The target is ribonuclease VapC from an Actinomycetes bacterium.

Target sequence: MLVLDTSVLVYASGADHPLREPAVRLLHDVVAARISATTTPEVLQEYAHVRARRRDRAGAFAQAERFAELLGPLTIVNTRDVLEGLRIWSQTSSLGAFDSVVAAVAISHGWEAVSSDRGFGSVAGLKWIDLAGY

Starting binder sequence: MSIEERAEGRRRRFLPVFERILKHSKSPRNRRAAREGLKALARKDDATIAKNFLVVLPNAGDN

Predicted complex (target, then binder):
């Protein structure tokens, strides 16, 4: 099982960028059921925020809804996941607090995290897939 | 869950996406893909369902 961070969704739905092609390819594999992927409600919330700043709120909602249906059922983030993520964050300088919670979710389930953020590579016990190499 | 159970779960998830596009979208491309997706859902043609879902997915396309 893969857990996708916000960067995967942003690059897949954004303008021309070298990471768009691997992000789109990954989502094609999910739609075709060649791989299994999920995300968290908080990743969709962040995605919608980022998208709305670049487009509009109605379009951001429509796209977030499509990702929710594709990547569902979403993985619920509980208090323990948040606190473990914050513990990871407190012990690394290369990953933000939000992404450290995504890493904690991946570790707790034995899943792989997919992201373009190289900071995921510094997290002990995490199976990270660099989006660039997808 | 089995491969077929996951496929059925995706069909149930894709259905409302296509229906909402036909109800709300002004994009001729997305509306066409939604109509074809609904036809493919009725016959459980997973390859055609996936093809049409991919048309609407990466383009937030209702702008």

All structures and changes in binding described here are computational predictions, not laboratory measurements.

## Step 1: position 3

Mutating the binder from I to D at position 3 leaves predicted affinity essentially unchanged. Neither side chain makes a stable target contact from the start of helix 1, which may explain why the charge is tolerated. The starting design is kept.

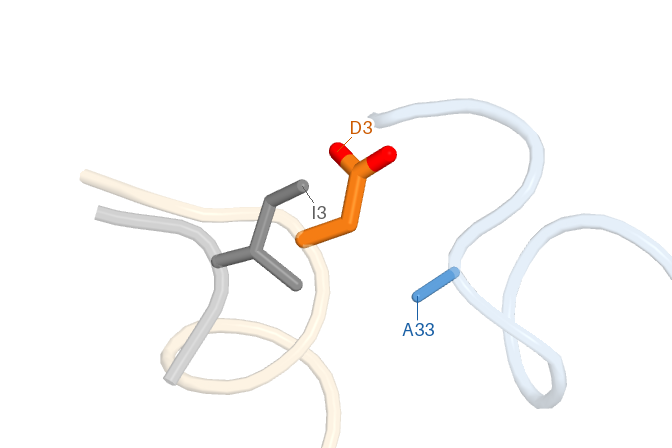
I to D at position 3 near target A33, with the old side chain in gray, the new one in orange and the target in blue. Dashes in these pictures mark polar contacts in a single prediction; the discussion ignores those that don't recur across predictions.

## Step 2: position 60

With A to L at position 60, in helix 3, the modelled interface holds steady. Leucine, like alanine, finds no lasting partner. Binder N59 gains a backbone hydrogen bond to target R20, while binder L57 loses target L70. The mutation is not retained.

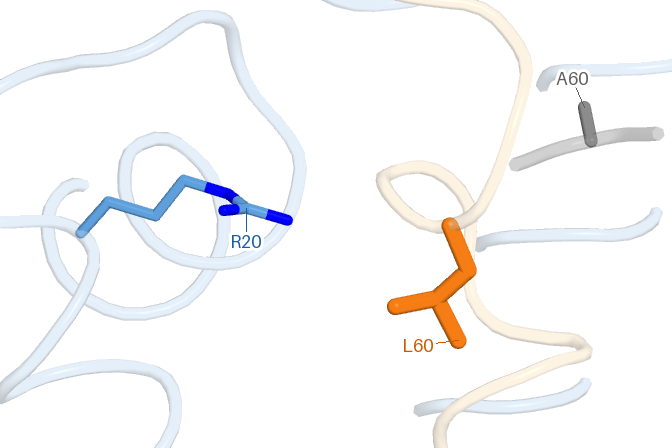
A to L at position 60, overlaid near target R20.

## Step 3: position 60

A to W at position 60 has no appreciable effect on predicted affinity. The large indole reaches target G14, A15 and R20, which alanine does not, but this added packing brings no evident benefit. Alanine stays.

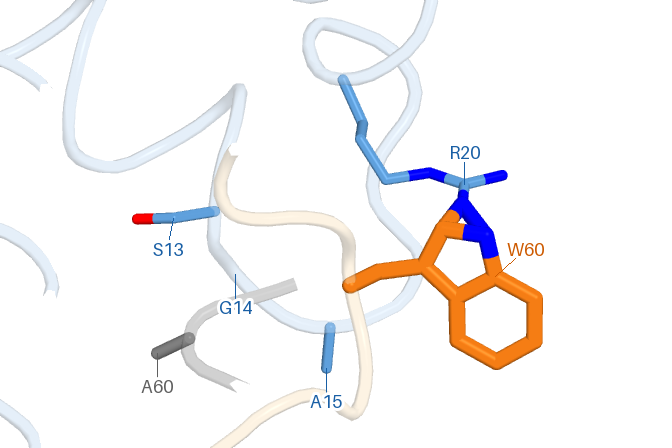
A to W at position 60, overlaid beside target S13, G14, A15 and R20.

## Step 4: position 61

Predicted affinity increases with G to A at position 61. Neither residue contacts the target consistently, although binder P58 replaces L57 in packing against target R66. Alanine favors helices more than glycine does, so it may stabilize the end of helix 3. This becomes the best design so far.

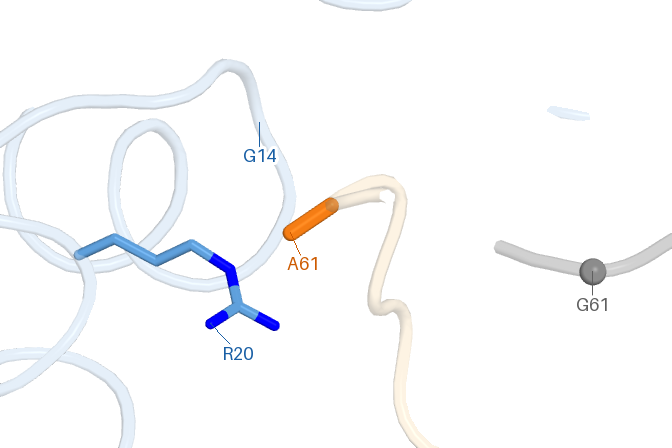
G to A at position 61, overlaid near target G14 and R20.

## Step 5: positions 6 and 53

When R to N at position 6 is combined with F to W at position 53, the modelled interface deteriorates sharply, and the binder can no longer be placed reliably. Binder R6 only grazes target S36, whereas F53 rests on V31 and L70. Tryptophan may crowd that hydrophobic surface, but the two effects cannot be separated. Both mutations are discarded.

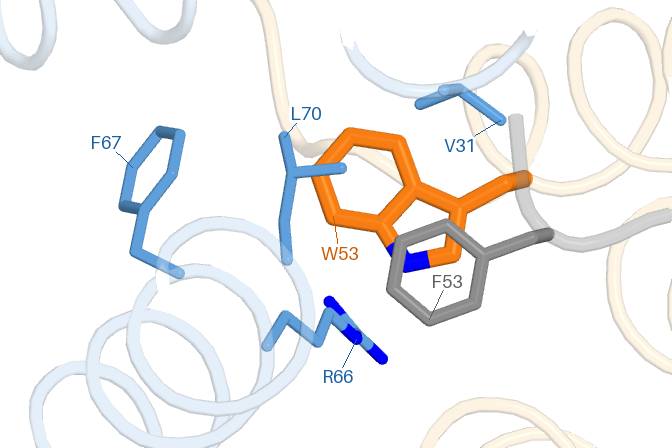
F to W at position 53, with target V31, R66, F67 and L70.

## Step 6: positions 14 and 54

F to V at position 14 and L to H at position 54 together cause a large decrease in predicted affinity, leaving the binding mode uncertain. Binder F14 lies against target L70, and L54 against H28 and V31. Shortening one side chain and making the other polar plausibly weakens the hydrophobic center of the interface. Neither change is kept.

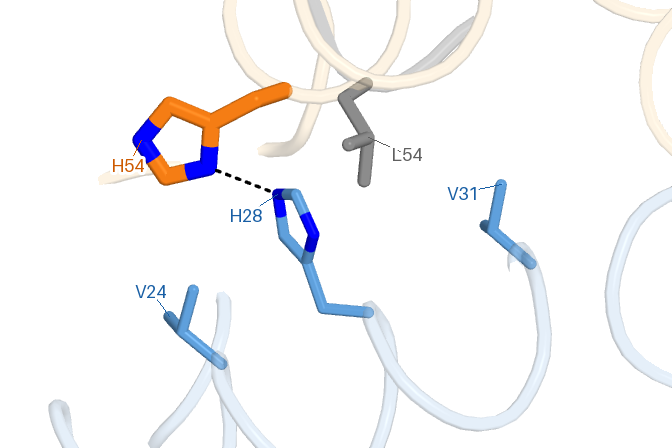
L to H at position 54, with target V24, H28 and V31.

## Step 7: position 46

The modelled interface deteriorates with D to N at position 46, in helix 3. The aspartate has no stable target partner, yet its neutral counterpart yields no dependable placement of the binder. The contacts do not explain this, and the mutation is dropped.

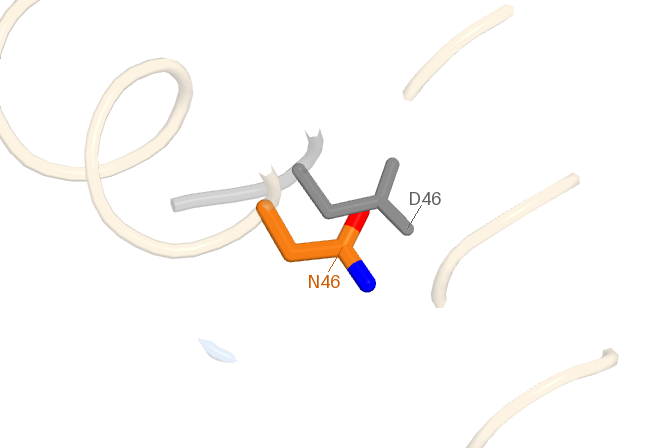
D to N at position 46, with no target residue close enough to show.

## Step 8: positions 14 and 30

Pairing F to A at position 14 with N to Q at position 30 decreases predicted affinity greatly, and no well-defined complex emerges. Alanine removes the ring that meets target L70, while binder N30, in helix 2, has only marginal contact with target R66. As in step 6, losing F14 is a plausible cause but is not tested alone. The pair is set aside.

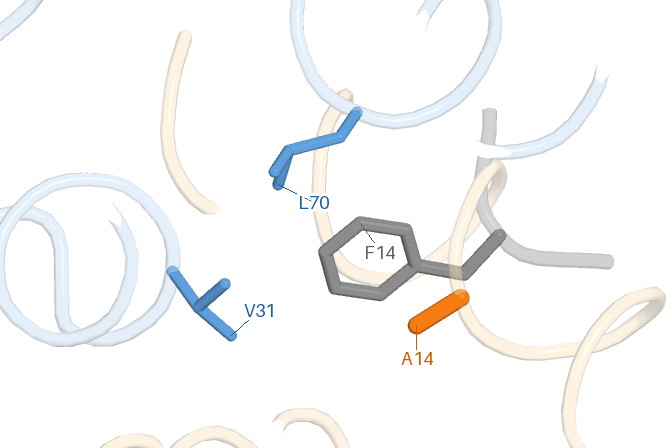
F to A at position 14, with target V31 and L70.

## Step 9: position 58

P to F at position 58 improves the modelled interface substantially. Proline packs against target Q63, R66 and F67. The binder now shifts, and phenylalanine reaches a largely nonpolar patch formed by target A12, V24, L27 and H28. Binder L57 trades target L27 and L70 for R66 and a backbone hydrogen bond to Q63, and binder R10 bonds to the backbone of target V31. Longer reach and the removal of a proline from helix 3 may both contribute. The mutation joins A61 in the best design so far.

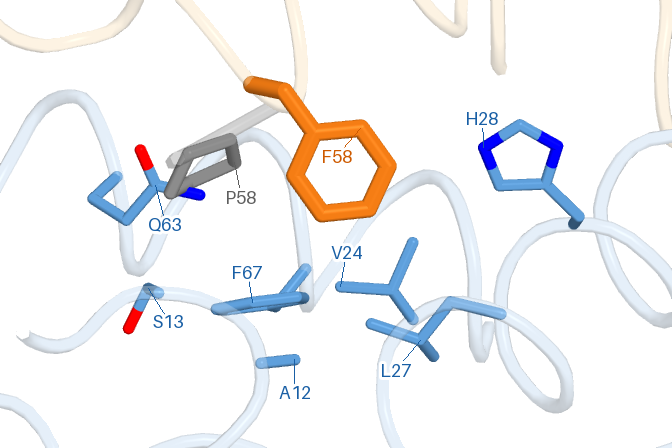
P to F at position 58, with target A12, V24, L27, H28, Q63 and F67.

## Step 10: position 44

Predicted affinity decreases on changing K to G at position 44. This loop position has no lasting target contact in either form, so added flexibility may act indirectly. Binder R10 loses target V31 and A33, and R13 stops packing against E69, while new contacts, including binder F14 with target V31, apparently fail to compensate. Lysine is retained.

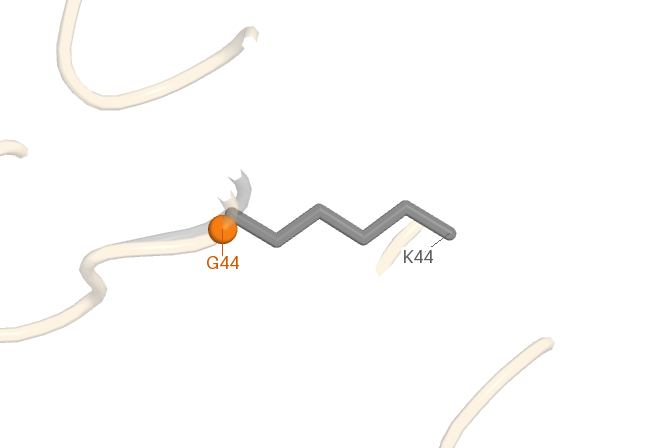
K to G at position 44, overlaid with no target residue in range.

## Step 11: position 13

R to W at position 13 makes the modelled interface deteriorate severely, leaving the binder's position unresolved. From helix 1, arginine packs against target E69 and G72 and hydrogen bonds to their backbones. Its flexible chain and multiple donors suit such carbonyl groups, and a rigid indole with a single donor probably cannot replace them. The mutation is rejected.

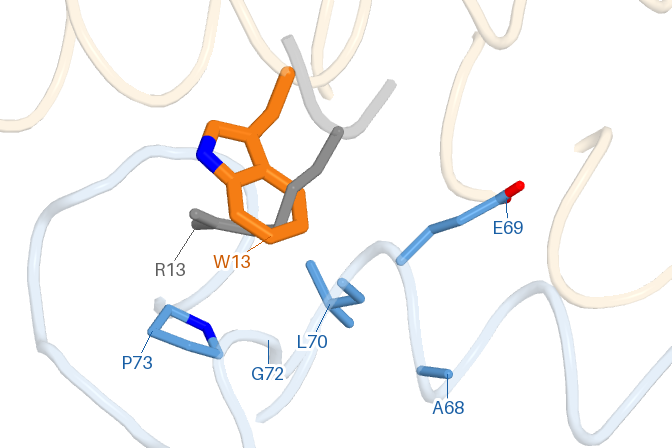
R to W at position 13, with target E69, L70, G72 and P73.

## Step 12: positions 46 and 47

With D to N at position 46 and A to D at position 47, predicted affinity increases. Neither original residue engages the target steadily. In a shifted pose, binder N46 packs against target A32, while D47 hydrogen bonds to H28 and forms a salt bridge with R34. Binder R6 and F14 gain contacts with target A33 and V31, respectively, though binder R10, R13 and R20 give up others.

Moving the carboxylate one position along seems to bring it to complementary partners. N46 alone is unfavorable in step 7, but that design lacks F58, so D47 cannot take sole credit. Both mutations are carried forward.

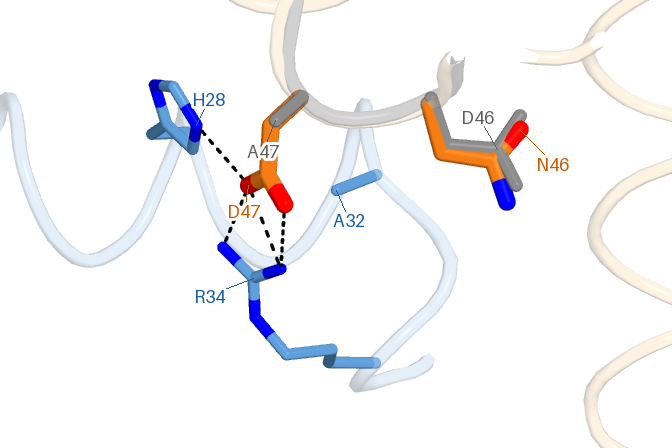
D to N at position 46 and A to D at position 47, overlaid with target H28, A32 and R34.

## Step 13: position 61

The modelled interface deteriorates after A to L at position 61. In the best design so far, alanine now touches target R55 and G59, and leucine reaches only those same residues. Binder F58 loses target L27, and D62 loses its salt bridge with R55, suggesting that the extra bulk displaces the helix end. Alanine is kept.

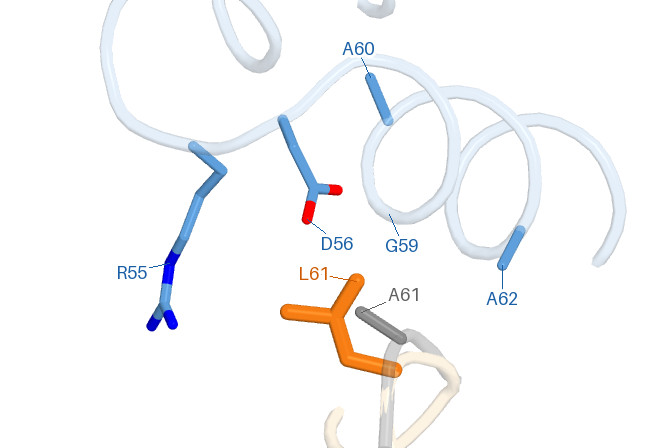
A to L at position 61, with target R55, G59 and A62.

## Step 14: positions 21 and 46

I to S at position 21, together with N to Q at position 46, decreases predicted affinity markedly. Serine loses the isoleucine's faint contact with target R66. Glutamine still meets target A32, but neighboring binder D47 now packs against H28 instead of hydrogen bonding to it. That lost bond, or poorer support for helix 1 without isoleucine, could be responsible. Neither mutation is adopted.

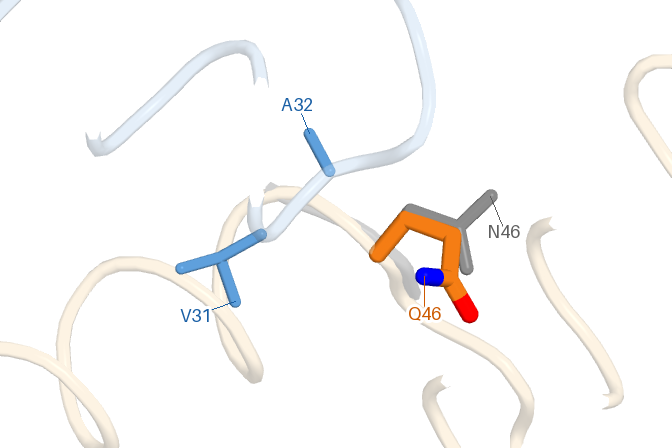
N to Q at position 46, with target V31 and A32.

## Step 15: positions 57 and 61

A large decrease in predicted affinity follows L to Y at position 57 and A to Q at position 61. Tyrosine keeps the leucine's contact with target R66 but loses F67, which binder F58 picks up. Glutamine loses target R55 and G59, and binder V17 disengages from R66 and E69. Both substitutions add bulk and polarity, and either might disturb the fit of helix 3. They are not carried forward.

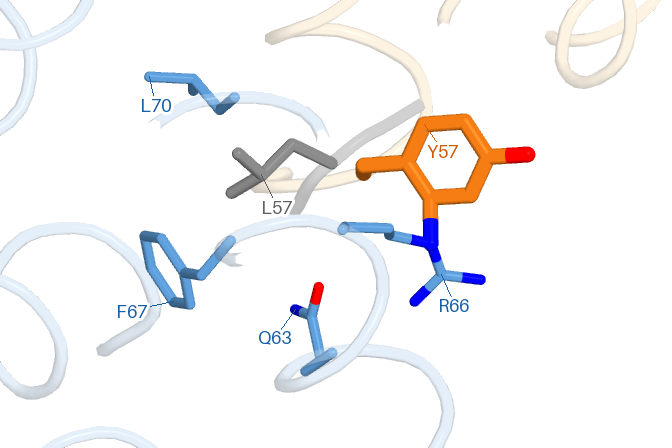
L to Y at position 57, with target Q63, R66, F67 and L70.

## Step 16: position 58

Changing F to R at position 58 leaves the modelled interface about as good as before. Packing against target A12, S13, V24 and L27 gives way to a hydrogen bond with the A12 backbone and a backbone hydrogen bond to Q63. These may offset the lost packing and the nearby like charge of target R20. An aromatic ring therefore appears optional here, but phenylalanine remains in the best design so far.

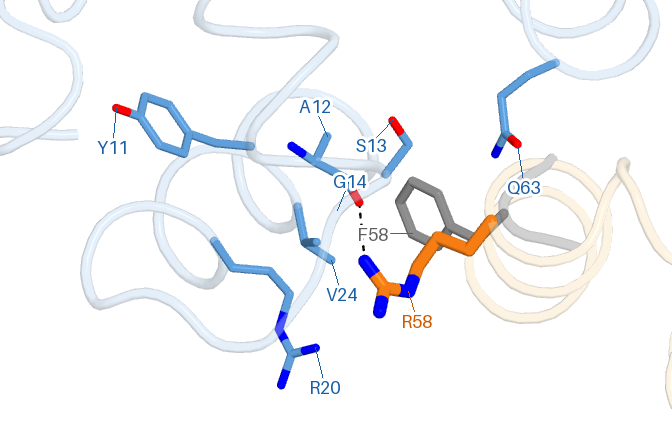
F to R at position 58, with target A12, S13, R20, V24 and Q63.

## Step 17: positions 17 and 48

The modelled interface improves with V to N at position 17 and T to G at position 48. Valine packs against target R66 and E69, whereas asparagine keeps R66 and hydrogen bonds to E69, a pairing suited to this charged surface. Position 48 makes no stable contact either way. The N terminus also rearranges: binder M1 meets target P73 and I3 meets A33 and R34, while R6 releases A33 and S36. The individual contributions are unresolved, and both mutations are retained.

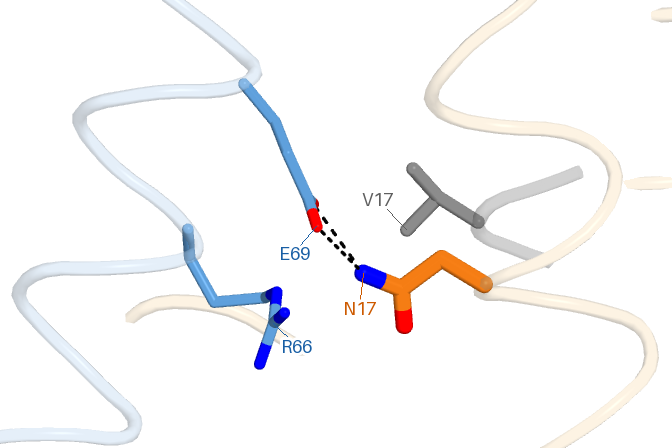
V to N at position 17, with target R66 and E69.

## Step 18: positions 3 and 46

Combining I to D at position 3 with N to D at position 46 decreases predicted affinity steeply. Binder I3 now packs against target A33, R34 and I35, and aspartate loses all of this. Binder M1 and R6 also lose their contacts with target P73 and G72, respectively, while position 46 still touches A32. The change tolerated in step 1 may be costly now that I3 is engaged, although the added charge at 46 could also matter. Both mutations are discarded.

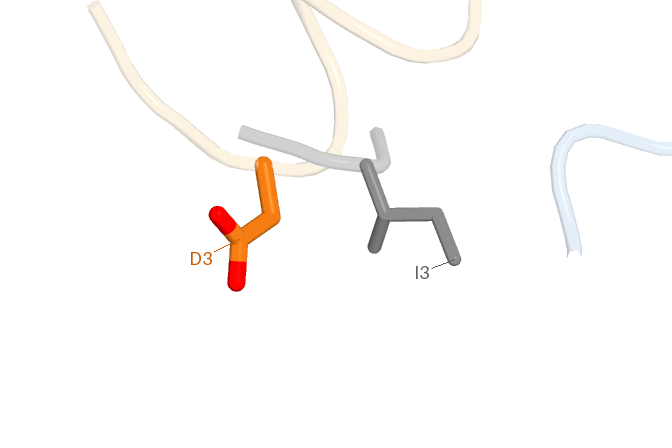
I to D at position 3, overlaid with no target residue near enough to draw.

## Final design and target preferences

The best design overall comes from step 17 and carries N17, N46, D47, G48, F58 and A61. Its interface is modelled with confidence, and its predicted affinity is far higher than that of the starting design.

Final binder sequence: MSIEERAEGRRRRFLPNFERILKHSKSPRNRRAAREGLKALARKDNDGIAKNFLVVLFNAADN

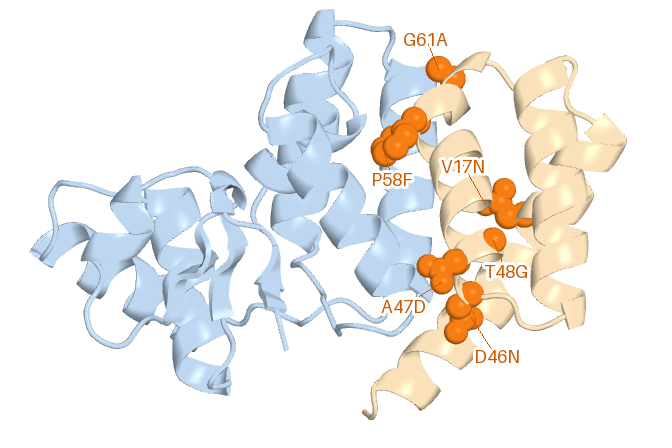
The final complex, with the target in pale blue, the binder in pale orange and the mutated side chains as orange spheres.

The predictions favor a hydrophobic center, with binder F14, A50, F53, L54 and L57 covering target L27, H28, V31, F67 and L70. Position 58 benefits from a long side chain that reaches target A12, with phenylalanine and arginine performing similarly.

Around this center, the models favor matched polar groups. Binder R13 bonds to the backbone of target E69 and G72, and R6 and R10 supply further backbone bonds. An acid at 47 pairs with target H28 and R34, and an amide at 17 with E69, although each arrives with a second mutation. Binder I3 adds packing against target A33 to I35, and alanine is preferred at 61.

The predictions argue against tryptophan at 13, glycine at 44 and leucine at 61, while extra bulk at 60 brings no gain. Paired mutations also suggest, less certainly, avoiding smaller residues at 14, larger or more polar ones at 53, 54 and 57, and an acid at 3 once that position meets the target.